Tuning a minibinder against a hydrogenase maturation protease

The starting design was a 65-residue minibinder that laid its second and third helices against a hydrogenase maturation protease from an Acidobacteriota bacterium. All structures and effects described here were computed, not measured.

Target sequence: MIEKPIVVAALGSPMASDDAVGLHLLKKMDTFSGNIEKKFWADVDGLTLAQELMDLEHRAVFLIDCADMGIPPGETRTFNQNALKLSSSSVSTHGFGVQEALQLVSALGCSIDARIYGVQPFDCSPSTRMTSEMEARFPAILLACRKSIEAFILEKTCA

Starting binder: MSFREFVRAFYGKVEDPDEKEFVARLMFVIEKRYPDASDEELQEKFLEVVELYEELMEERRAAAQ

Predicted structure:
């Protein structure tokens, strides 16, 4: 039996400026060191996201998300699923969507192996273009995100 | 009472259109997730998840003020 590929999924809105950054990042990543399935979840609501995640039960999932994490714009952070629970006492500093979807998934008895790569936006006002500040940061973020994905691939394929 | 009849009654009492949509979609999610569960087990899970949803939405409303 062929093992299912690791999933790398990007969330965001292509119509909300920097909220599209994850979609753009993943589009720029053509090849990986392992067997990868890419998913683009544009403009999905929290329940739809929960449904998509539940369909990935027992798979390793790397999520790229644009979120207000209370850090300087253009900065990034990586969270494991368990770390989100630890920060839930300060959950109001994270954007609605991924956190809430994972809580719904857990309440439905579904266990996922998820890592979240969060990008702090400059602005998410309606626009088909990211802010010039995010555009300037994009090459560095792309390199860092790709390294984080490759580390995740190595971790999940050696287990 | 069947699970679908239970959810239909709950749906009829909900006023918020966003919660109505959530409730209707949750019914199908639970049926798919628990194909062999009794109607009572499905109803219990439904209420548990609706309570969580309401908590999450209340927290978001509080944060938005």
């Amino acid at each position: 039996m062929i093992e299912k590929p690791i999933v790398v999924a990007a969330l965001g809105s292509p119509m909300a400026s920097d909220d599209a950054v994850g979609l753009h990042l993943l589009k720029k990543m053509d090849t990986f060191s392992g067997n990868i399935e890419k998913k683009f979840w544009a403009d999905v609501d929290g329940l739809t996201l929960a449904q998509e995640l539940m369909d990935l039960e027992h798979r390793a999932v790397f999520l790229i998300d644009c979120a207000d994490m209370g850090i300087p714009p253009g900065e990034t952070r990586t969270f494991n699923q368990n770390a989100l629970k630890l920060s839930s006492s300060s959950v109001s500093t994270h954007g609605f969507g991924v956190q809430e979807a994972l809580q719904l998934v857990s309440a439905l008895g579904c266990s996922i192996d998820a890592r979240i790569y969060g990008v702090q936006p400059f602005d998410c006002s309606p626009s088909t273009r990211m802010t010039s500040e995010m555009e300037a940061r994009f090459p560095a973020i792309l390199l860092a995100c790709r390294k984080s994905i490759e580390a995740f691939i190595l971790e999940k394929t050696c287990a | 009472m069947s699970f679908r009849e239970f959810v239909r009654a709950f749906y009829g009492k909900v006023e918020d259109p966003d919660e109505k949509e959530f409730v209707a979609r949750l019914m199908f999610v639970i049926e798919k997730r628990y194909p062999d569960a009794s109607d009572e087990e499905l109803q219990e899970k439904f209420l548990e998840v609706v309570e969580l949803y309401e908590e999450l939405m209340e927290e978001r409303r509080a944060a938005a003020q």

On the binder's second helix, Phe22 rested against the target's Leu47 and Leu104, while Arg25, Lys32 and Arg33 formed salt bridges with the target's Asp45, Asp55 and Glu57. Along the third helix, Val49 met the target's Leu108, Leu52 and Leu56 lay over its Gln103, and Met57 and Arg60 reached its Phe96. Each mutant was built from the running best and compared with it.

The interface after changing leucine 56 to phenylalanine was predicted to be more stable. The leucine had touched the target's Glu100 and Gln103. The ring kept both and added Phe96 and Leu104, probably by reaching hydrophobic surface that the smaller side chain had missed. This mutant became the running best.

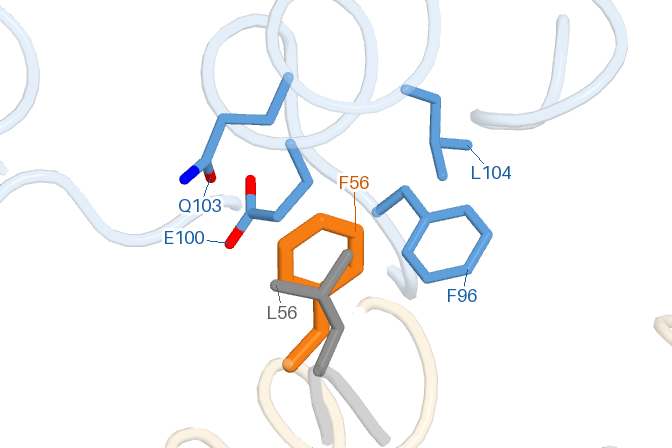
Leucine 56 to phenylalanine beside the target's Phe96, Glu100, Gln103 and Leu104, with the old side chain gray, the new one orange and target residues blue. The close-ups each come from a single predicted structure, whose polar contacts are dashed; the description keeps to bonds found in a majority of the models.

Arginine 25 to glycine, glutamate 48 to isoleucine and tyrosine 53 to phenylalanine together amounted to a large predicted setback. Glycine gave up a salt bridge with the target's Asp45 and a hydrogen bond to Thr48, and only grazed Leu47. Position 53 lost its contact with the target's Phe96, while position 48 stayed at the margin. Either loss could have mattered.

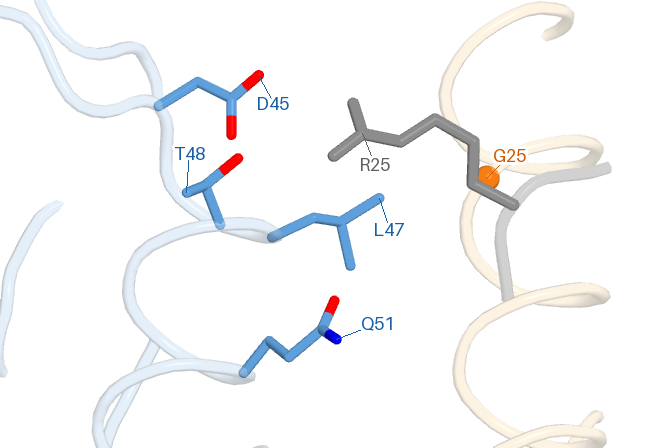
Arginine 25 to glycine, with the target's Asp45, Leu47, Thr48 and Gln51.

For valine 49 to phenylalanine with glutamate 59 to methionine, the computed verdict was strongly detrimental. The mutant could not be placed reliably on the target. Val49 had sat against the target's Leu108, whereas Glu59 had made no lasting contact, so crowding by the new ring was a plausible but unproven cause.

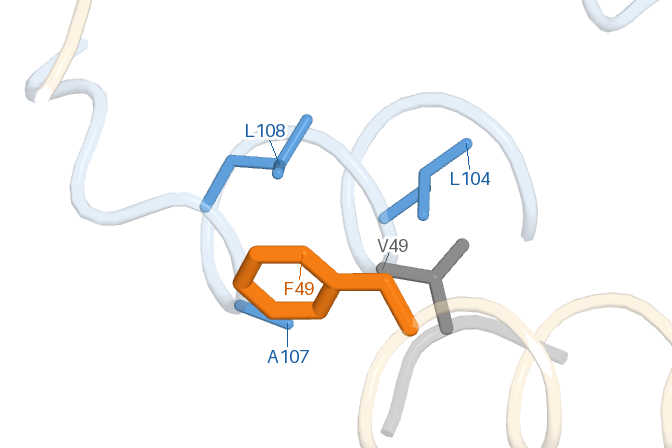
Valine 49 to phenylalanine, with the target's Leu104, Ala107 and Leu108.

When isoleucine 30 to leucine was introduced, the modelled complex was weaker. Both side chains only brushed the target's Leu108, so the contacts did not explain the difference.

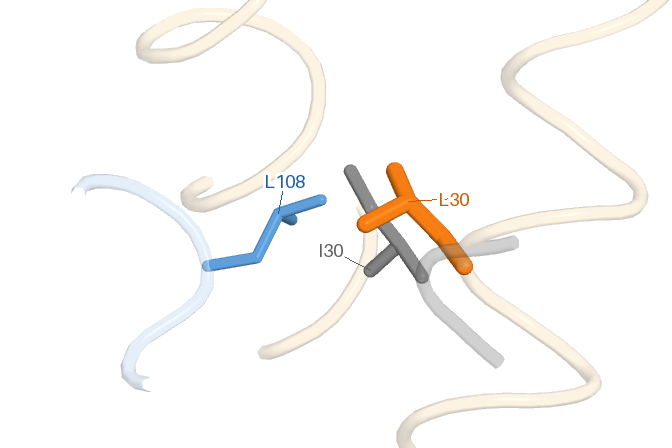
Isoleucine 30 to leucine, with the target's Leu108.

With arginine 25 to tryptophan and alanine 62 to arginine, the predicted interface gained stability. Position 25 traded its links to the target's Asp45 and Thr48 for packing across Leu47, Ala50 and Leu108, plus a hydrogen bond to Gln51. The binder's Leu26 and Val29 also settled onto Leu108. Position 62 stayed clear of the target, which suggested, without proving, that the broad indole ring was responsible. Both mutations entered the running best.

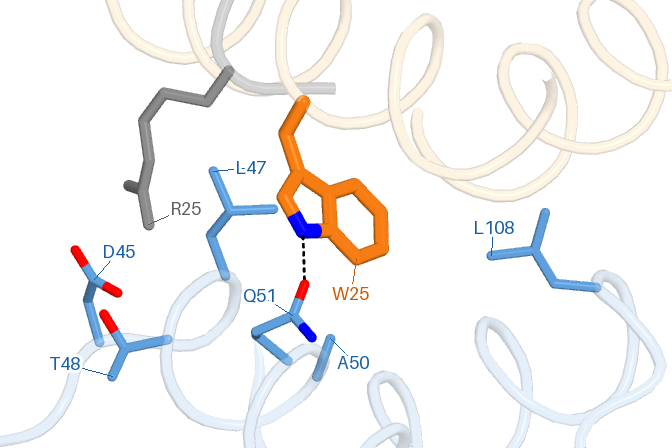
Arginine 25 to tryptophan, with the target's Asp45, Leu47, Thr48, Ala50, Gln51 and Leu108.

The summary for glutamate 21 to leucine with arginine 60 to leucine was a major predicted setback. The binder took a different pose. Glu21 had sat on the target's Leu47, near the like charge of Asp45, and its replacement landed on Phe96 and Leu104 instead. Position 60 lost all its contacts, including a salt bridge with the target's Glu100 and backbone hydrogen bonds to Ser92 and Gly95. Removing an apparent repulsion had not been enough to help this pair.

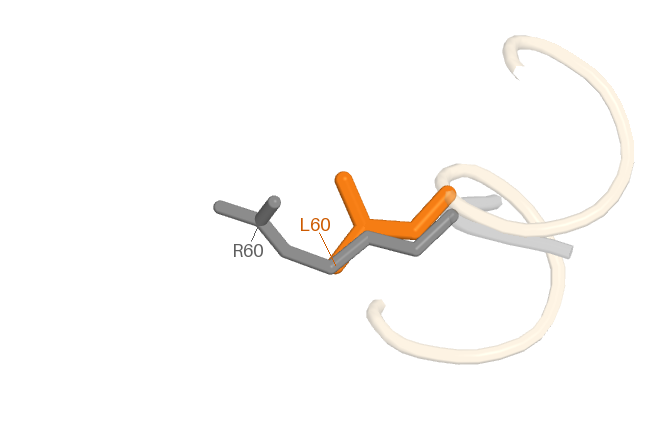
Arginine 60 to leucine, with the old binder laid onto the new pose and no target residue near enough to draw.

The mutant combining phenylalanine 22 to methionine, leucine 52 to isoleucine and arginine 60 to tyrosine was computed to be detrimental. Met22 added the target's Leu47 and Phe96 to the existing Leu104 contact, but Ile52 let go of Gln103. Tyr60 bonded to the backbone of the target's His94 and lost the bridge to Glu100. The three effects could not be separated.

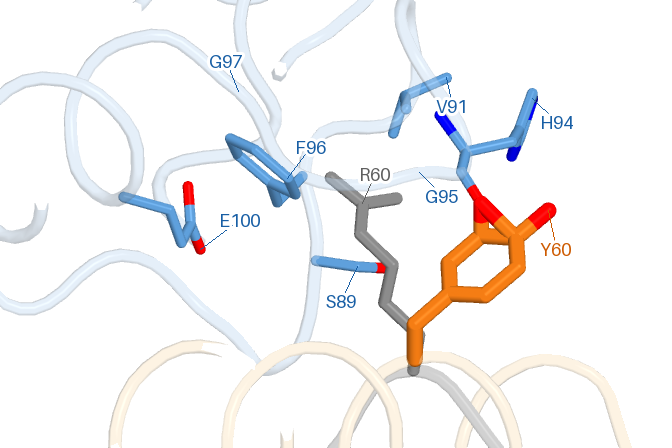
Arginine 60 to tyrosine, with target residues including His94, Gly95, Phe96 and Glu100.

Once tryptophan 25 to histidine was introduced, the predicted complex was much weaker. The smaller, more polar ring left the target's Leu47, Ala50 and Leu108 for Gln51, Met54 and a hydrogen bond to Asp55. The binder's Phe22 also came off the target's Leu104. Histidine seemed unable to hold the helix over the hydrophobic patch.

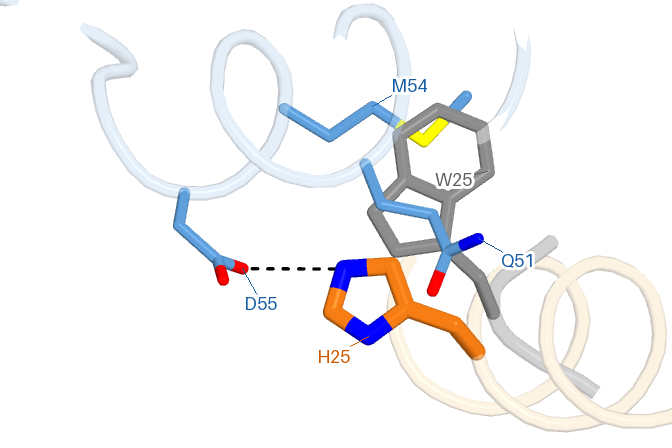
Tryptophan 25 to histidine, with the target's Gln51, Met54 and Asp55 and the old binder laid onto the new pose.

After glutamate 21 to proline, isoleucine 30 to lysine and arginine 33 to leucine, the modelled interface was far less stable. No dependable pose emerged. Proline could have distorted the helix, and lysine put a charge where Ile30 now packed against the target's Leu108. Leucine could not reproduce Arg33's salt bridge with the target's Glu57 or its hydrogen bonds to the backbone of Leu108 and Gly109. Any of these might have contributed.

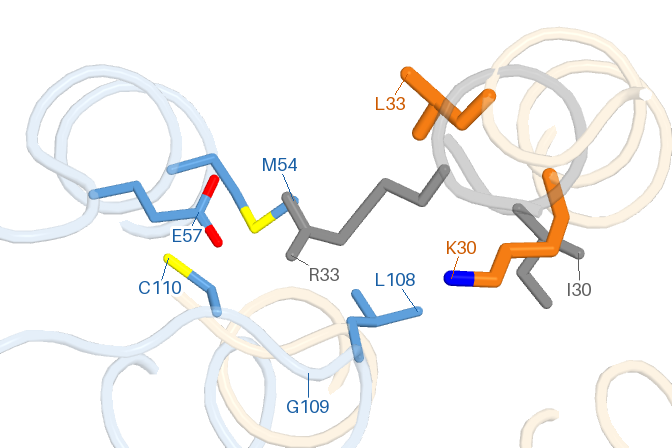
Arginine 33 to leucine and isoleucine 30 to lysine, laid onto the earlier pose near the target's Met54, Glu57, Leu108, Gly109 and Cys110.

Tryptophan 25 to leucine with arginine 33 to asparagine came out as a severe predicted setback. Of the tryptophan's target partners, leucine kept only Leu47. Asn33 bonded to the target's Gln51 and still touched Met54, but lost Glu57 and the backbone bonds. The pose shifted, and the binder's Leu26 and Ile30 left the target's Leu108. Shortening both side chains probably loosened the helix at two points.

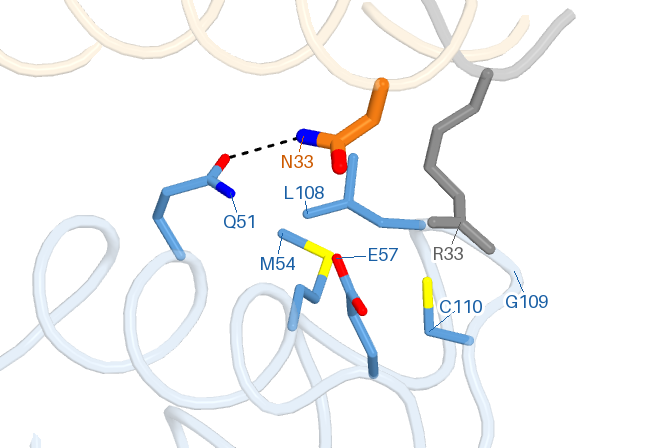
Arginine 33 to asparagine, with the target's Gln51, Met54, Glu57, Leu108, Gly109 and Cys110.

For alanine 24 to glutamate, tyrosine 34 to phenylalanine and leucine 52 to threonine, the computed verdict was beneficial. Position 34 exchanged a hydrogen bond to the backbone of the target's Leu108 for packing on that residue. Thr52 kept the target's Gln103 and swapped Leu104 for Ala107, while Glu24 made no lasting contact. The binder's Trp25 lost its hydrogen bond but, along with Val29, gained the target's Met54. Snugger hydrophobic packing may have been the reason, though no single mutation could be credited. All three joined the running best.

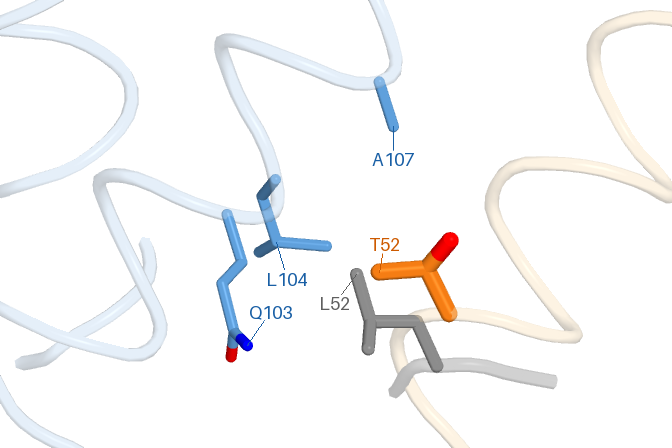
Leucine 52 to threonine, with the target's Gln103, Leu104 and Ala107.

When valine 49 to tryptophan was introduced, the complex was predicted to be far weaker. Valine had fitted against the target's Ala107 and Leu108, whereas tryptophan reached Met54 and Leu108. The binder's Leu26 and Val29 lost that same leucine, and Phe22 lost the target's Leu104. The bulky ring apparently displaced its neighbours.

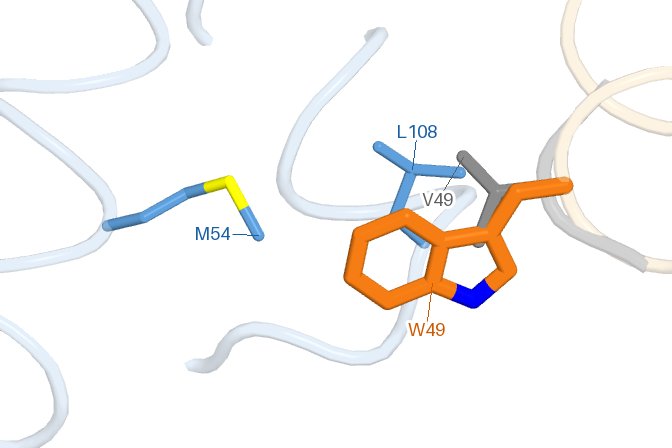
Valine 49 to tryptophan, with the target's Met54 and Leu108 and the old binder laid onto the new pose.

The interface after phenylalanine 22 to valine, lysine 45 to asparagine and glutamate 48 to aspartate was expected to be much less stable. All three side chains were shorter. Val22 retained the target's Leu47 but not Leu104, Asn45 lost the lysine's hydrogen bond to the backbone of the target's Ala107, and Asp48 no longer grazed that alanine. Lost reach was a likely cause, though not traceable to one position.

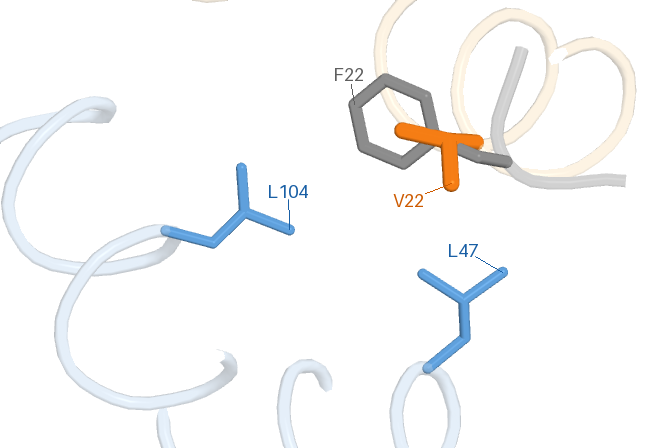
Phenylalanine 22 to valine, with the target's Leu47 and Leu104.

Arginine 60 to asparagine was, in summary, a neutral change in predicted binding. Asparagine gave up packing and a hydrogen bond to the target's Ser88, but kept the bond to the Gly95 backbone and replaced the Glu100 salt bridge with a hydrogen bond. Polar links to these two residues seemed sufficient without a positive charge. The running best retained arginine.

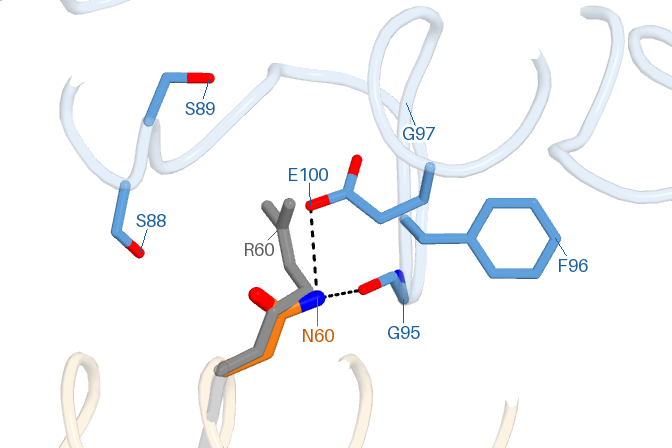
Arginine 60 to asparagine, with target residues including Ser88, Gly95, Phe96 and Glu100.

The verdict on tyrosine 53 to glycine with phenylalanine 56 to glutamine was heavily detrimental to predicted binding. The mutant had no trustworthy placement. Both rings had rested on the target's Phe96, so their removal probably stripped much of its cover, and glycine may also have weakened the helix.

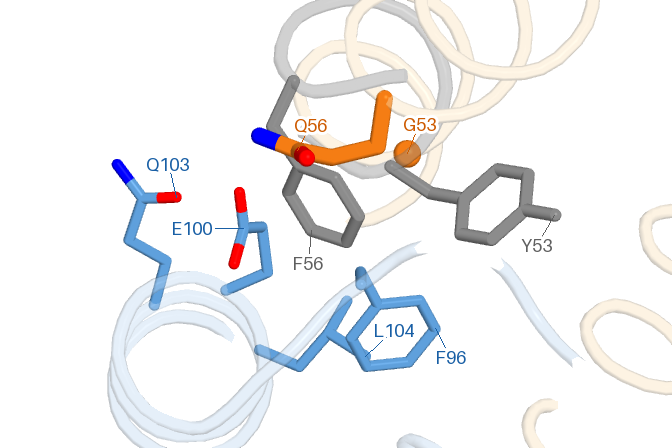
Phenylalanine 56 to glutamine and tyrosine 53 to glycine, laid onto the earlier pose near the target's Phe96, Glu100, Gln103 and Leu104.

With valine 49 to glutamine introduced, the modelled complex was much weaker. Again the pose was uncertain. A longer, polar side chain presumably suited the snug site against the target's Ala107 and Leu108 poorly. Taken with the aromatic mutants, this pointed to a need for something small and nonpolar.

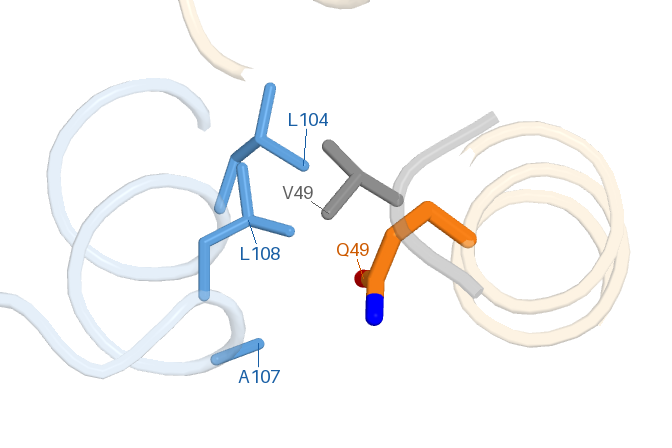
Valine 49 to glutamine, with the target's Leu104, Ala107 and Leu108.

The interface after tryptophan 25 to arginine was predicted to be far less stable. The original residue recovered its salt bridge with the target's Asp45 and hydrogen bond to Thr48, but surrendered Ala50, Met54 and Leu108, and the pose shifted. This reversal isolated position 25 and suggested that broad hydrophobic coverage there was worth more than the charge pair.

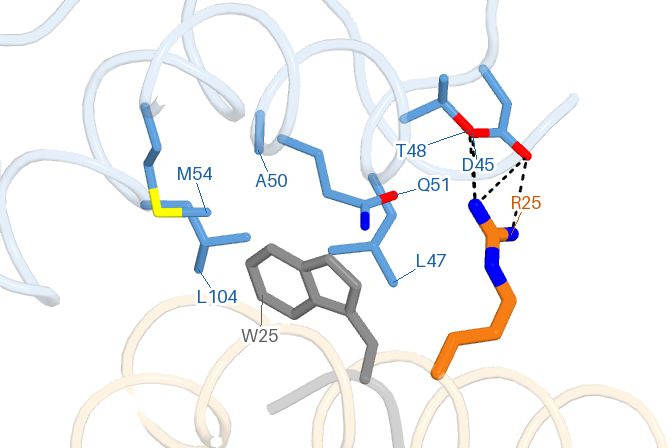
Tryptophan 25 to arginine, with target residues including Asp45, Leu47, Thr48, Ala50 and Met54.

Phenylalanine 56 to histidine registered as a large predicted setback. Histidine kept the target's Glu100 and bonded to Gln103, but lost Phe96 and Leu104, the same two residues that leucine had missed. The binder's Met57 also left Phe96. The site appeared to need a large nonpolar ring rather than just any aromatic one.

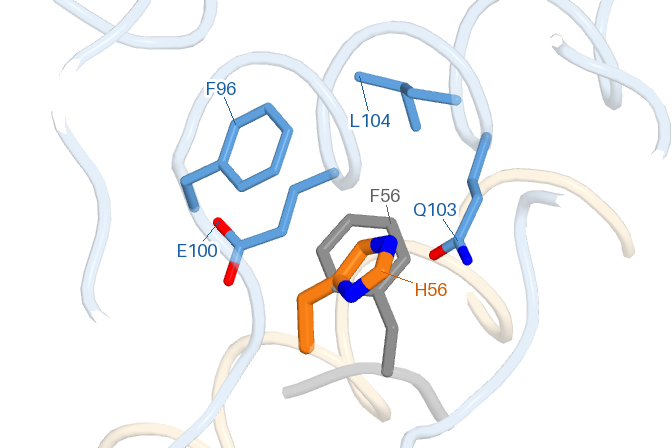
Phenylalanine 56 to histidine, with the target's Phe96, Glu100, Gln103 and Leu104.

The best design overall carried alanine 24 to glutamate, arginine 25 to tryptophan, tyrosine 34 to phenylalanine, leucine 52 to threonine, leucine 56 to phenylalanine and alanine 62 to arginine. It was predicted to bind far better than the start, with a confidently modelled interface.

Final binder: MSFREFVRAFYGKVEDPDEKEFVEWLMFVIEKRFPDASDEELQEKFLEVVETYEEFMEERRRAAQ

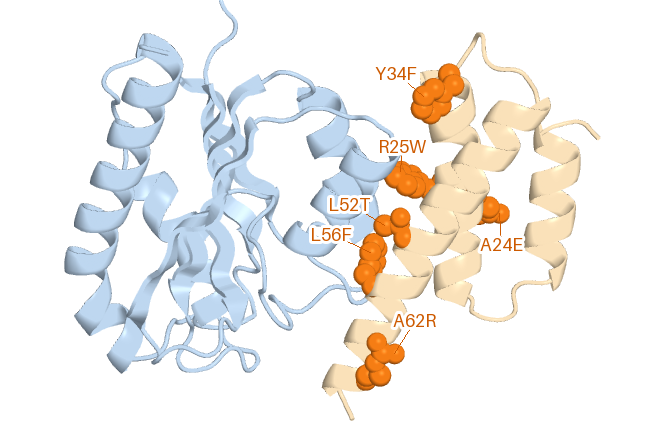
The whole final complex, with the target pale blue, the binder pale orange and side chains that differ from the start as orange spheres.

The predictions favored a binder that covered two hydrophobic areas of this target. Over the target's Leu47, Ala50, Met54 and Leu108, they favored tryptophan at binder position 25 and a compact valine at 49, with Leu26, Val29, Ile30 and Phe34 gathered around that Leu108. Over the target's Phe96 and Leu104, they favored phenylalanine at 56, supported by Phe22, Tyr53 and Met57.

At the edges, the favored designs kept polar side chains, though the evidence came mostly from combined mutants. The binder's Arg33 reached the target's Glu57 and backbone, Lys45 bonded to the backbone of the target's Ala107, and either arginine or asparagine at 60 engaged the target's Gly95 and Glu100. The predictions argued against bulk or polarity at binder position 49, smaller or more polar side chains at 25 and 56, and giving up hydrophobic coverage for an extra hydrogen bond or salt bridge.